# An antibody Fv against D-alanyl-D-alanine dipeptidase

The surface covered by this antibody Fv consisted mostly of loops, with a few helical and strand residues. It belonged to a D-alanyl-D-alanine dipeptidase from Porphyromonadaceae and offered charged groups, hydrophobic side chains and exposed backbone.

Target sequence: MDVKMRAYGLVDISEVDSTIMVDLMYSRSDNFMQADVYEDFATAYLTPDFAAKIERAQQILREERGDRYSIIIYDAARPLSVQQRMWDLVKDTPSKVYVAPVSKRGGGRHNYGVAVDMSLYDKESGQPLDMGSPVDHFGIRAHINNEASLVKQGLITREAMKNRQYLFHLMDRVGLRPIRKEWWHFQERNSIREVREQNRLLDF

Starting Fv: VH: QVQLQESGPGLVKPSQTLSLTCSFSGFPFNDVIIALGWIRQPSGKGLEWLAHINVNDIKFYNPSLKSRLTISKDTSKNQVSLKITSVTAADTAVYFCARYDAQDRGFDSWGQGTLVTVSS VL: DIQMTQSTSSLSASVGDRVTITCRASQSIRSYLNWYQQKPGKAVKLLIYWASSLQSGVPSRFSGSGSGTDYTLTISSLQQEDFATYFCQQNYNGPWTFGQGTKLEIK

Structure prediction before any mutation:
């Protein structure tokens, strides 16, 4: 898989900045699908331009919060073969709404190496910052732009709201935004049409 | 209302196979997020996770016991079963059926348990 | 395997007391830590998941905290029905493992 990722022009984020933490959640069986869909692959790849944005975000984080904190990456470039394995696990279940089906042009931005699932990690506490939910919590606690209401309802803490606000501000400064239902997913502001025109589908 | 009910043999002789059945109701077993499984508790001791199985027949076993464990499901009967081969006195315990939620990673519903004694 | 240690096997307290039960993991479990309540003759009940999230239907006097390797369950004002055995459990990495339990007894 590494050979094909590089042949498609992708870069290993750990070679770009070795301080960025990687823990691919779909390379383990303890994810929401209860399956390892990467089969012994645990390296985070991205397009060179996207990886540079993540590197810049890590540099800003270090300048503002010190070496105590790091970006941690839970998913990145996702080949169509992996997307298809995910889809096959969920397609006949209520959870199918959380996985895009595979079309001839892929399922989404991950299949082009231009999306990342991530959080911020505190090396002193030995855990990610409290963001109000774990990654892949698909309920309302994971939705963005209503954190004050979620705090008022007691569903997330004020600390979680402040941590999300910092994360979104950090990523915005490098041109990346979360999506409405997933505080952890970051992508560029371009359209999916532009993504498909400017990037190579990971059709392996 | 979620309900889980264990049934087992009560008494099993050493070296035989222990067979357990969990009958469940009150929820659809149709989501990849949900699993059903088994946790045991020897008398006066802590809890030990044994195995769980999801709707896609993906199975997880405690590695220390994996060679002796078989988990299976029969969705037409709303049942999950566990077999433990070559039992010894160390397998004497209360056996619980439990529902696992893989999204929040919790055993959110448990049966009352069934005692199994391994004795000659 | 990740070992879970509850340093106290038994704890005596009175109704109205604030009670804290501790749990330590042999390595960081990144807040993938649950608390369960067990009473004789009753089904085991999930109280807390993801270190601090309160399960639906659990009274607000229960709370969880901690991070990394060190976690706590707190009962802010102990009620008669809270006398039980409490287990922590990690679900960061398989096999899922439990602490040995802390029995909370009436003083």
């Amino acid at each position: 898989m590494d050979v094909k990722m590089r042949a498609y022009g992708l870069v290993d984020i750990s070679e770009v900045d070795s301080t960025i933490m990687v823990d691919l959640m779909y390379s383990r069986s303890d994810n929401f699908m209860q399956a390892d869909v990467y089969e012994d692959f645990a390296t985070a790849y991205l397009t060179p331009d996207f990886a540079a944005k993540i590197e810049r975000a890590q540099q800003i984080l270090r300048e503002e919060r010190g070496d105590r904190y790091s970006i941690i990456i839970y998913d990145a470039a996702r080949p169509l073969s992996v997307q298809q394995r995910m889809w096959d696990l969920v397609k006949d279940t209520p959870s199918k709404v959380y996985v895009a089906p595979v079309s001839k042009r892929g399922g989404g931005r991950h299949n082009y190496g231009v999306a990342v699932d991530m959080s911020l990690y505190d090396k002193e506490s030995g855990q990610p910052l409290d963001m109000g939910s774990p990654v892949d919590h698909f309920g309302i606690r994971a939705h963005i732009n209503n954190e004050a209401s979620l705090v008022k309802q007691g569903l997330i803490t004020r600390e979680a709201m402040k941590n999300r606000q910092y994360l979104f501000h950090l990523m915005d400064r490098v041109g990346l935004r979360p999506i409405r239902k997933e505080w952890w997913h970051f992508q560029e502001r371009n359209s999916i049409r532009e993504v498909r025109e400017q990037n190579r589908l990971l059709d392996f | 209302q979620v309900q889980l009910q264990e049934s087992g043999p009560g008494l099993v002789k050493p070296s035989q196979t222990l067979s357990l059945t969990c009958s469940f109701s009150g929820f659809p077993f149709n989501d990849v997020i949900i699993a059903l499984g088994w946790i045991r508790q020897p008398s006066g001791k802590g809890l030990e996770w044994l195995a769980h199985i999801n709707v896609n027949d993906i199975k997880f076993y405690n590695p220390s016991l994996k060679s002796r464990l078989t988990i299976s499901k029969d969705t037409s009967k709303n049942q999950v079963s566990l077999k433990i081969t070559s039992v010894t006195a160390a397998d004497t315990a209360v056996y619980f059926c439990a529902r696992y939620d893989a999204q929040d990673r919790g055993f959110d519903s448990w049966g009352q348990g069934t005692l199994v004694t391994v004795s000659s | 395997d990740i070992q879970m240690t509850q340093s106290t096997s038994s704890l005596s307290a009175s109704v109205g007391d604030r009670v804290t039960i501790t749990c330590r993991a042999s390595q960081s479990i990144r807040s993938y830590l649950n608390w369960y309540q067990q009473k004789p003759g009753k089904a085991v009940k999930l109280l807390i998941y993801w270190a601090s999230s309160l399960q639906s239907g659990v009274p607000s006097r229960f709370s969880g905290s901690g991070s990394g390797t060190d976690y706590t369950l707190t009962i802010s004002s102990l009620q008669q029905e809270d006398f039980a055995t409490y287990f922590c459990q990690q679900n960061y990495n398989g096999p899922w493992t439990f602490g040995q339990g802390t029995k909370l007894e009436i003083k």

All structures and binding changes here were predicted by a computational model, and none was observed experimentally. Binder residues are marked HC (heavy chain) or LC (light chain), and unmarked residues are the target's. Numbering runs sequentially along each chain. Each variant was compared with the parent sequence, meaning the best design up to that point.

## Contacts around Gln34 and Pro134

The first variant combined HC I33T, F60L and R105N. HC Ile33 had rested on Phe32 and made a backbone hydrogen bond to Gln34, HC Phe60 had covered Ser29 and Gln34, and HC Arg105 had formed a salt bridge with Asp30. Predicted affinity fell sharply. No reliable complex emerged, plausibly because hydrophobic packing and a charge pair were removed together.

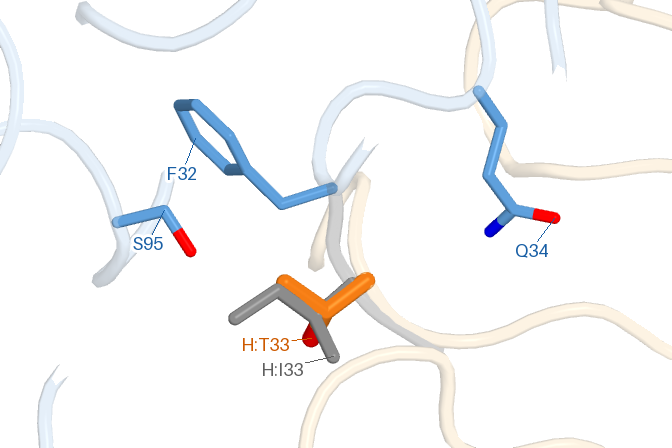
HC I33T with Phe32, Gln34 and Ser95; close-ups show the old side chain in gray, the new in orange and target residues in blue. Each close-up shows one of several predicted models, with close polar atoms joined by dashes; the text follows the consensus of the predictions, so the two can differ.

HC V55N and F60Q changed a valine without lasting target contact and the ring lying against Ser29 and Gln34. The calculation strongly disfavored the pair and left the binding geometry uncertain. Lost aromatic packing or an altered CDR-H2 loop could have been responsible.

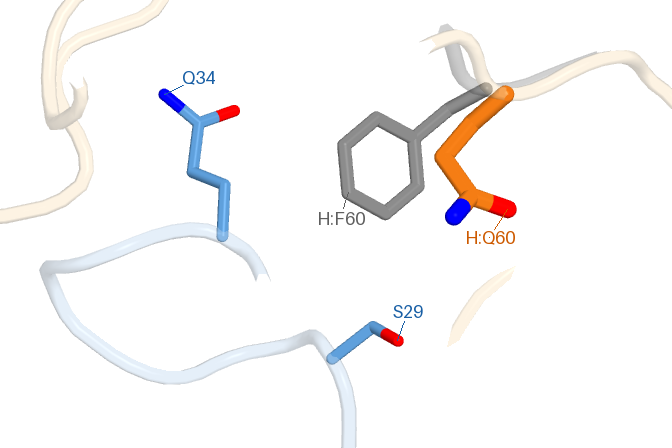
HC F60Q, overlaid on the parent's pose, with Ser29 and Gln34.

HC N54Q lengthened a residue that grazed Met33 and Gln34, while LC W50V replaced a tryptophan spread across Gly132, Ser133 and Pro134. This variant came out far behind in the prediction and could not be placed reliably. Valine probably could not cover a loop as the broad indole had, although the glutamine may also have contributed.

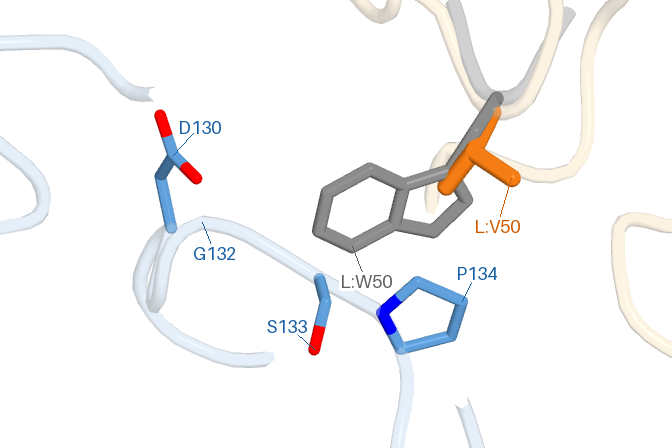
LC W50V with Asp130, Gly132, Ser133 and Pro134.

HC F60H exchanged the ring over Ser29 and Gln34, and LC G94Y added a side chain where glycine had made no steady contact. Predicted affinity rose, and both substitutions entered the parent sequence. HC His60 lay against Gln34 and hydrogen-bonded to its backbone, while LC Tyr94 met Asp30. Elsewhere, HC Ile58 reached Gln34, and LC Asn93 and the backbone of LC Tyr92 gained hydrogen bonds to Arg28. Rings bearing polar groups seemed to suit this polar loop, though neither substitution was tested alone.

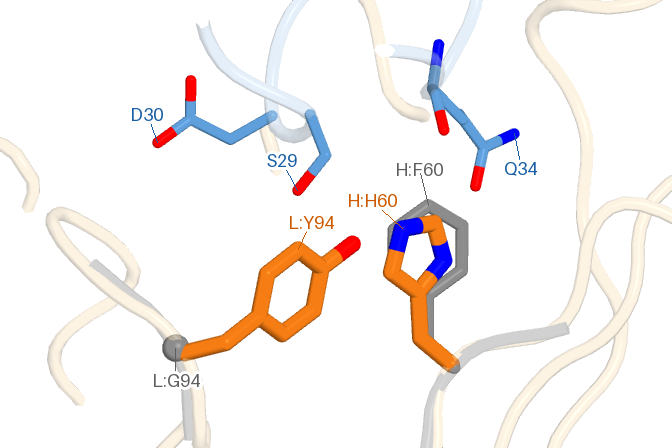
HC F60H and LC G94Y with Ser29, Asp30 and Gln34.

## The charged patch at Asp23, Arg28 and Asp30

HC N56D altered a hydrogen-bond partner of the Leu89 backbone, and HC R105K altered the arginine that held both the side chain and backbone of Asp30. Together they were predicted to be severely damaging, with no dependable pose. The chemistry suggested two causes: aspartate lacks asparagine's hydrogen-bond donor, and lysine keeps arginine's charge without its forked arrangement of donors.

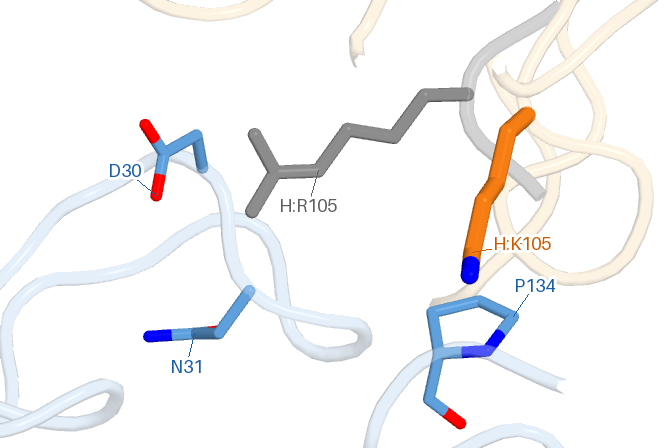
HC R105K, superposed on the parent's pose, with Asp30, Asn31 and Pro134.

HC Y100A and LC Y92M removed two tyrosines, the first just brushing Gln34 and the second bonded through its backbone to Arg28. Predicted affinity dropped steeply, and the model found no convincing arrangement. Such modest contacts hardly explained the loss; one or both rings may have supported the binder's own loops.

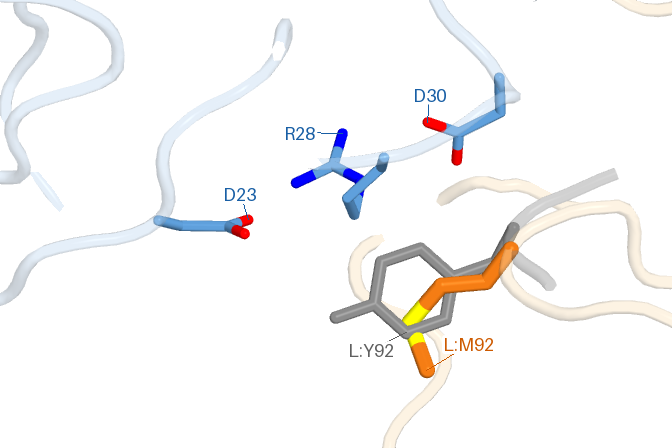
LC Y92M with Asp23, Arg28 and Asp30.

Next came HC I34L with LC N91S and N93R. HC Ile34 had scarcely reached Gln34, LC Asn91 had no stable target partner, and LC Asn93 had hydrogen-bonded to Arg28. The calculation favored this variant, which became the parent sequence. LC Arg93 formed salt bridges with Asp23 and Asp30, which probably offset lying against the like-charged Arg28. HC Leu34 made a backbone hydrogen bond to Gln34, while LC Ser91 stayed unengaged. HC His60 also gained Ser29 and HC Tyr100 settled against Gln34, although LC Tyr92 lost its bond to Arg28. No single substitution could be credited.

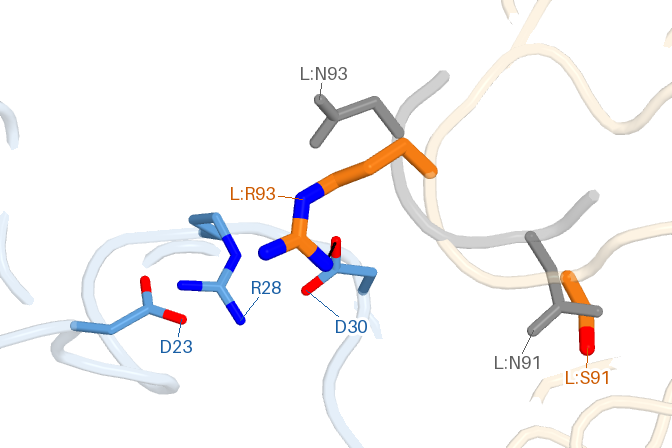
LC N93R and N91S with Asp23, Arg28 and Asp30.

## The surface around Phe32, Met33 and Leu89

HC N56I and I58Y were combined with LC W50N. HC Asn56 had touched Leu89 and bonded to its backbone, HC Ile58 had skimmed Met33, Gln34, Ala35 and Leu89, and LC Trp50 had covered Gly132 through Pro134. The variant came out behind in the prediction. HC Tyr58 lay on Gln34 and Ala35 and bonded to the Asp36 backbone, but HC Ile56 kept only its packing. LC Asn50 hardly reached Pro134, and LC Tyr32 lost that proline. The losses apparently outweighed the new contacts.

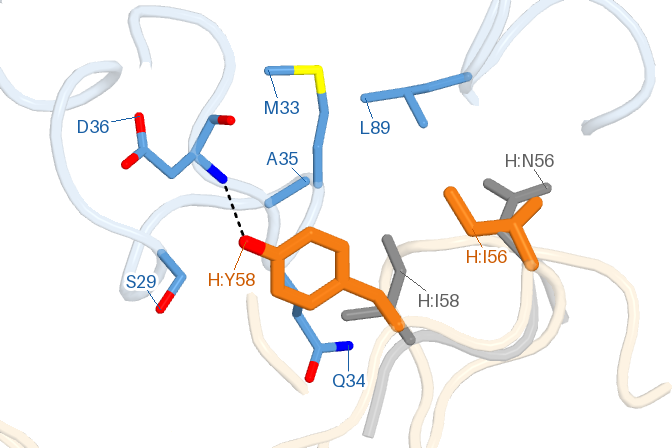
HC I58Y and N56I with Ser29, Met33, Gln34, Ala35, Asp36 and Leu89.

HC V32L enlarged a valine that sat on Met33 and made a backbone bond to Gln34, while HC Q103A shortened a glutamine resting on Phe138. The pair was heavily disfavored by the calculation. HC Leu32 added Leu89 and Val90 to its contacts, but HC Ala103 made only glancing ones. HC Leu34 and HC Tyr100 lost their hold on Gln34, and HC Asn56 its packing against Leu89, suggesting that added bulk had displaced neighboring residues.

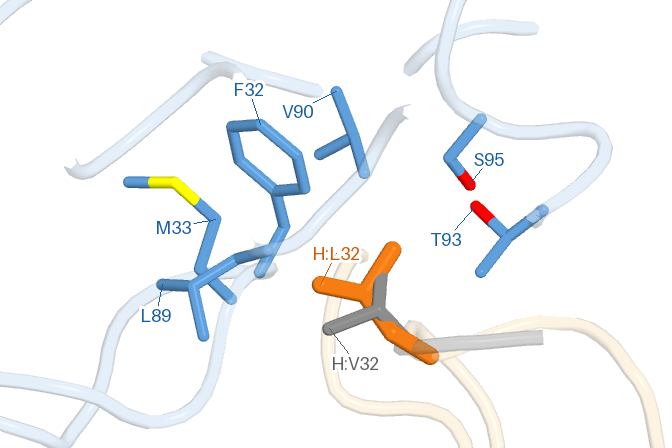
HC V32L with Phe32, Met33, Leu89, Val90, Thr93 and Ser95.

In CDR-H3, HC A102G and Q103L replaced an alanine tucked against Phe32 and Gln34 and the glutamine beside Phe138. A large fall in predicted affinity followed, without a trustworthy structure. Glycine may have sacrificed packing and loosened the loop, while leucine may have fitted poorly in a partly polar site.

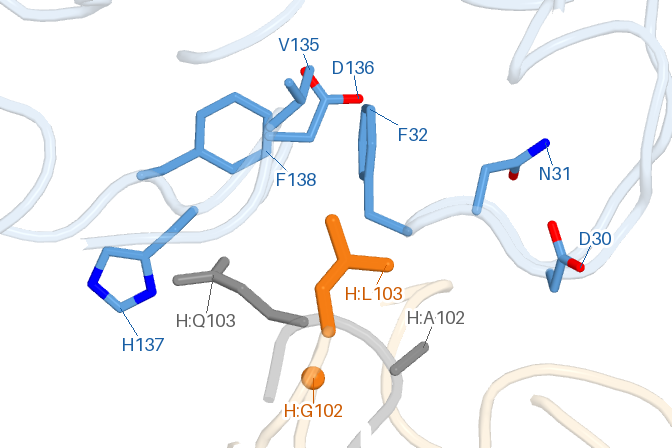
HC Q103L and A102G, overlaid on the parent's pose, with Asp30, Phe32, Asp136, His137 and Phe138.

HC I33Y and LC S31Y put tyrosines in place of the isoleucine on Phe32 and a serine at the fringe of Gln127. This combination came out far behind in the prediction. Its placement was unresolved, so crowding by either ring remained only a possible explanation.

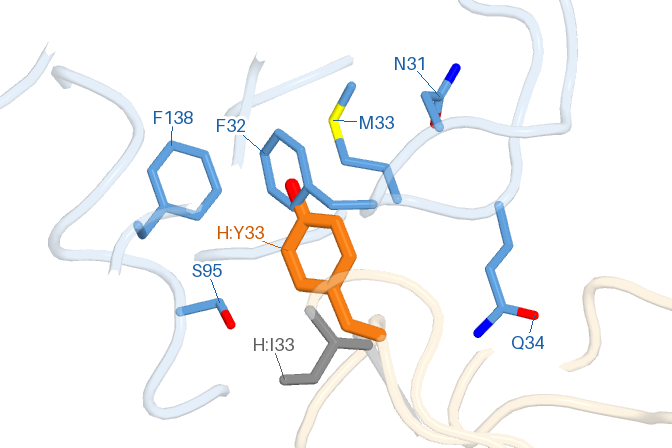
HC I33Y, laid onto the parent's pose, with Phe32, Met33, Gln34 and Phe138.

Another variant carried HC D31S, H52S and Y100T. HC Asp31 had touched Pro94 and hydrogen-bonded to Ser95, HC His52 had grazed Gln34, and HC Tyr100 had leaned on it. The set was predicted to be highly damaging. The Fv adopted a different pose in which none of the new residues held the target, perhaps because smaller side chains could not support the original orientation.

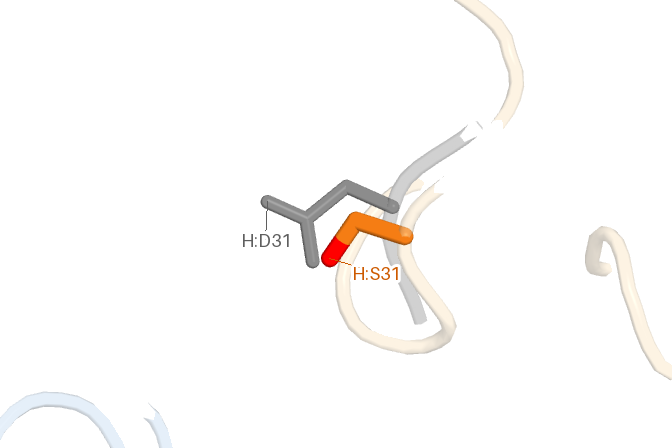
HC D31S, with the parent laid onto the variant's pose and no target residue near enough to draw.

## CDR-L1 and the stretch from Gly126 to Pro134

LC R30S and S31N changed adjacent residues. LC Arg30 had formed a salt bridge with Asp23 and lain along Gln127 and Pro128, whereas LC Ser31 had only brushed Gln127. The pair was predicted to be advantageous and was carried forward. LC Ser30 kept faint contacts, LC Asn31 hydrogen-bonded to Gln127, and LC Ser28 gained packing against Gly126. With LC Arg93 also serving Asp23, the lost salt bridge may have been dispensable, allowing a closer fit along the strand.

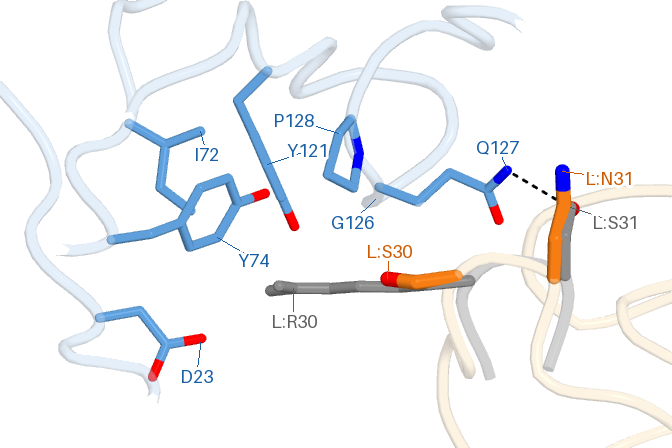
LC R30S and S31N with Asp23, Tyr121, Gly126, Gln127 and Pro128.

HC V32L, at the Met33 contact, returned alongside LC Y32Q, which removed a ring from Pro134. Predicted affinity fell. LC Gln32 made no lasting contact, while HC Leu32 extended to Leu89, Val90 and Thr93. HC Leu34, HC Asn56 and HC Tyr100 lost the same contacts as in the earlier variant with this leucine, supporting the displacement explanation without isolating it.

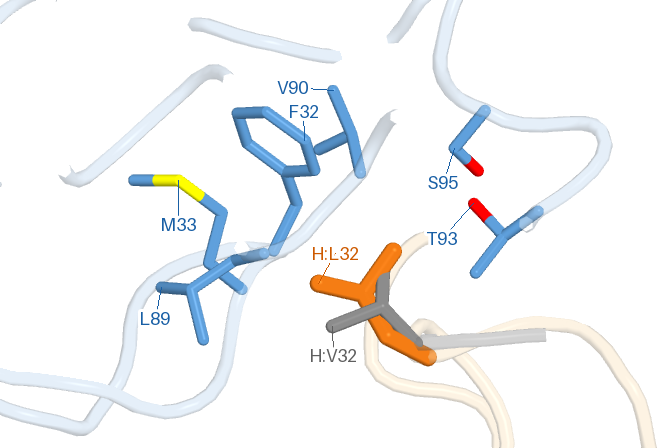
HC V32L among Phe32, Met33, Leu89, Val90, Thr93 and Ser95.

LC S28T and Y32E replaced the serine bonded to the Gly126 backbone and the tyrosine on Pro134. The calculation disfavored this variant. LC Thr28 preserved the serine's contacts, but LC Glu32 scarcely met Pro134, and HC Arg105 lost its salt bridge to Asp30. A carboxylate was probably a poor substitute for an aromatic face against proline.

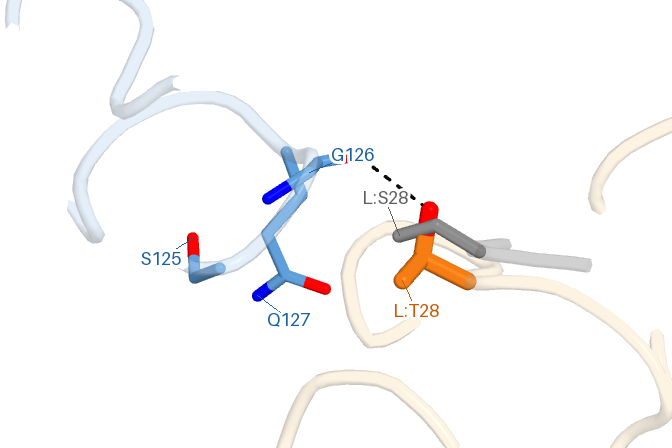
LC S28T with Ser125, Gly126 and Gln127.

## The interface as a whole

The best design carried HC I34L and F60H with LC R30S, S31N, N91S, N93R and G94Y. It came out far ahead of the start in the prediction, with a confidently modelled interface.

Final Fv: VH: QVQLQESGPGLVKPSQTLSLTCSFSGFPFNDVILALGWIRQPSGKGLEWLAHINVNDIKHYNPSLKSRLTISKDTSKNQVSLKITSVTAADTAVYFCARYDAQDRGFDSWGQGTLVTVSS VL: DIQMTQSTSSLSASVGDRVTITCRASQSISNYLNWYQQKPGKAVKLLIYWASSLQSGVPSRFSGSGSGTDYTLTISSLQQEDFATYFCQQSYRYPWTFGQGTKLEIK

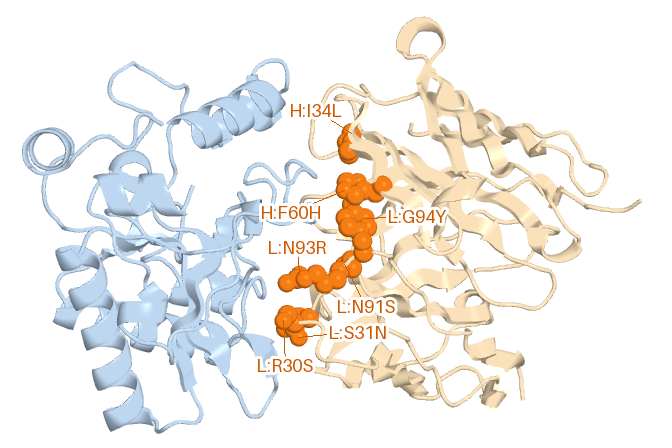
The final complex, with the target pale blue, the binder pale orange and side chains that differ from the start as orange spheres.

The predictions favored extensive contact with the loop from Arg28 to Gln34. Its acidic region, including nearby Asp23, suited LC Arg93 and HC Arg105. Polar rings, HC His60 and LC Tyr94, lay along the loop, while compact hydrophobic HC Val32, HC Ile33 and HC Ala102 fitted around Phe32 and Met33. HC Tyr100 and the CDR-H1 backbone held Gln34. Farther out, the favored design kept aromatic LC Tyr32 and LC Trp50 on Pro134, with hydrogen bonds from HC Asp31 to Ser95, HC Asn56 to Leu89, HC Gln103 to Asp136, LC Ser28 to Gly126 and LC Asn31 to Gln127.

Because substitutions always came in groups, each positional preference remained an inference. Within that limit, the predictions argued against enlarging HC Val32 or HC Ile33, replacing HC Arg105, removing the donor of HC Asn56, or stripping the rings from Gln34 and Pro134.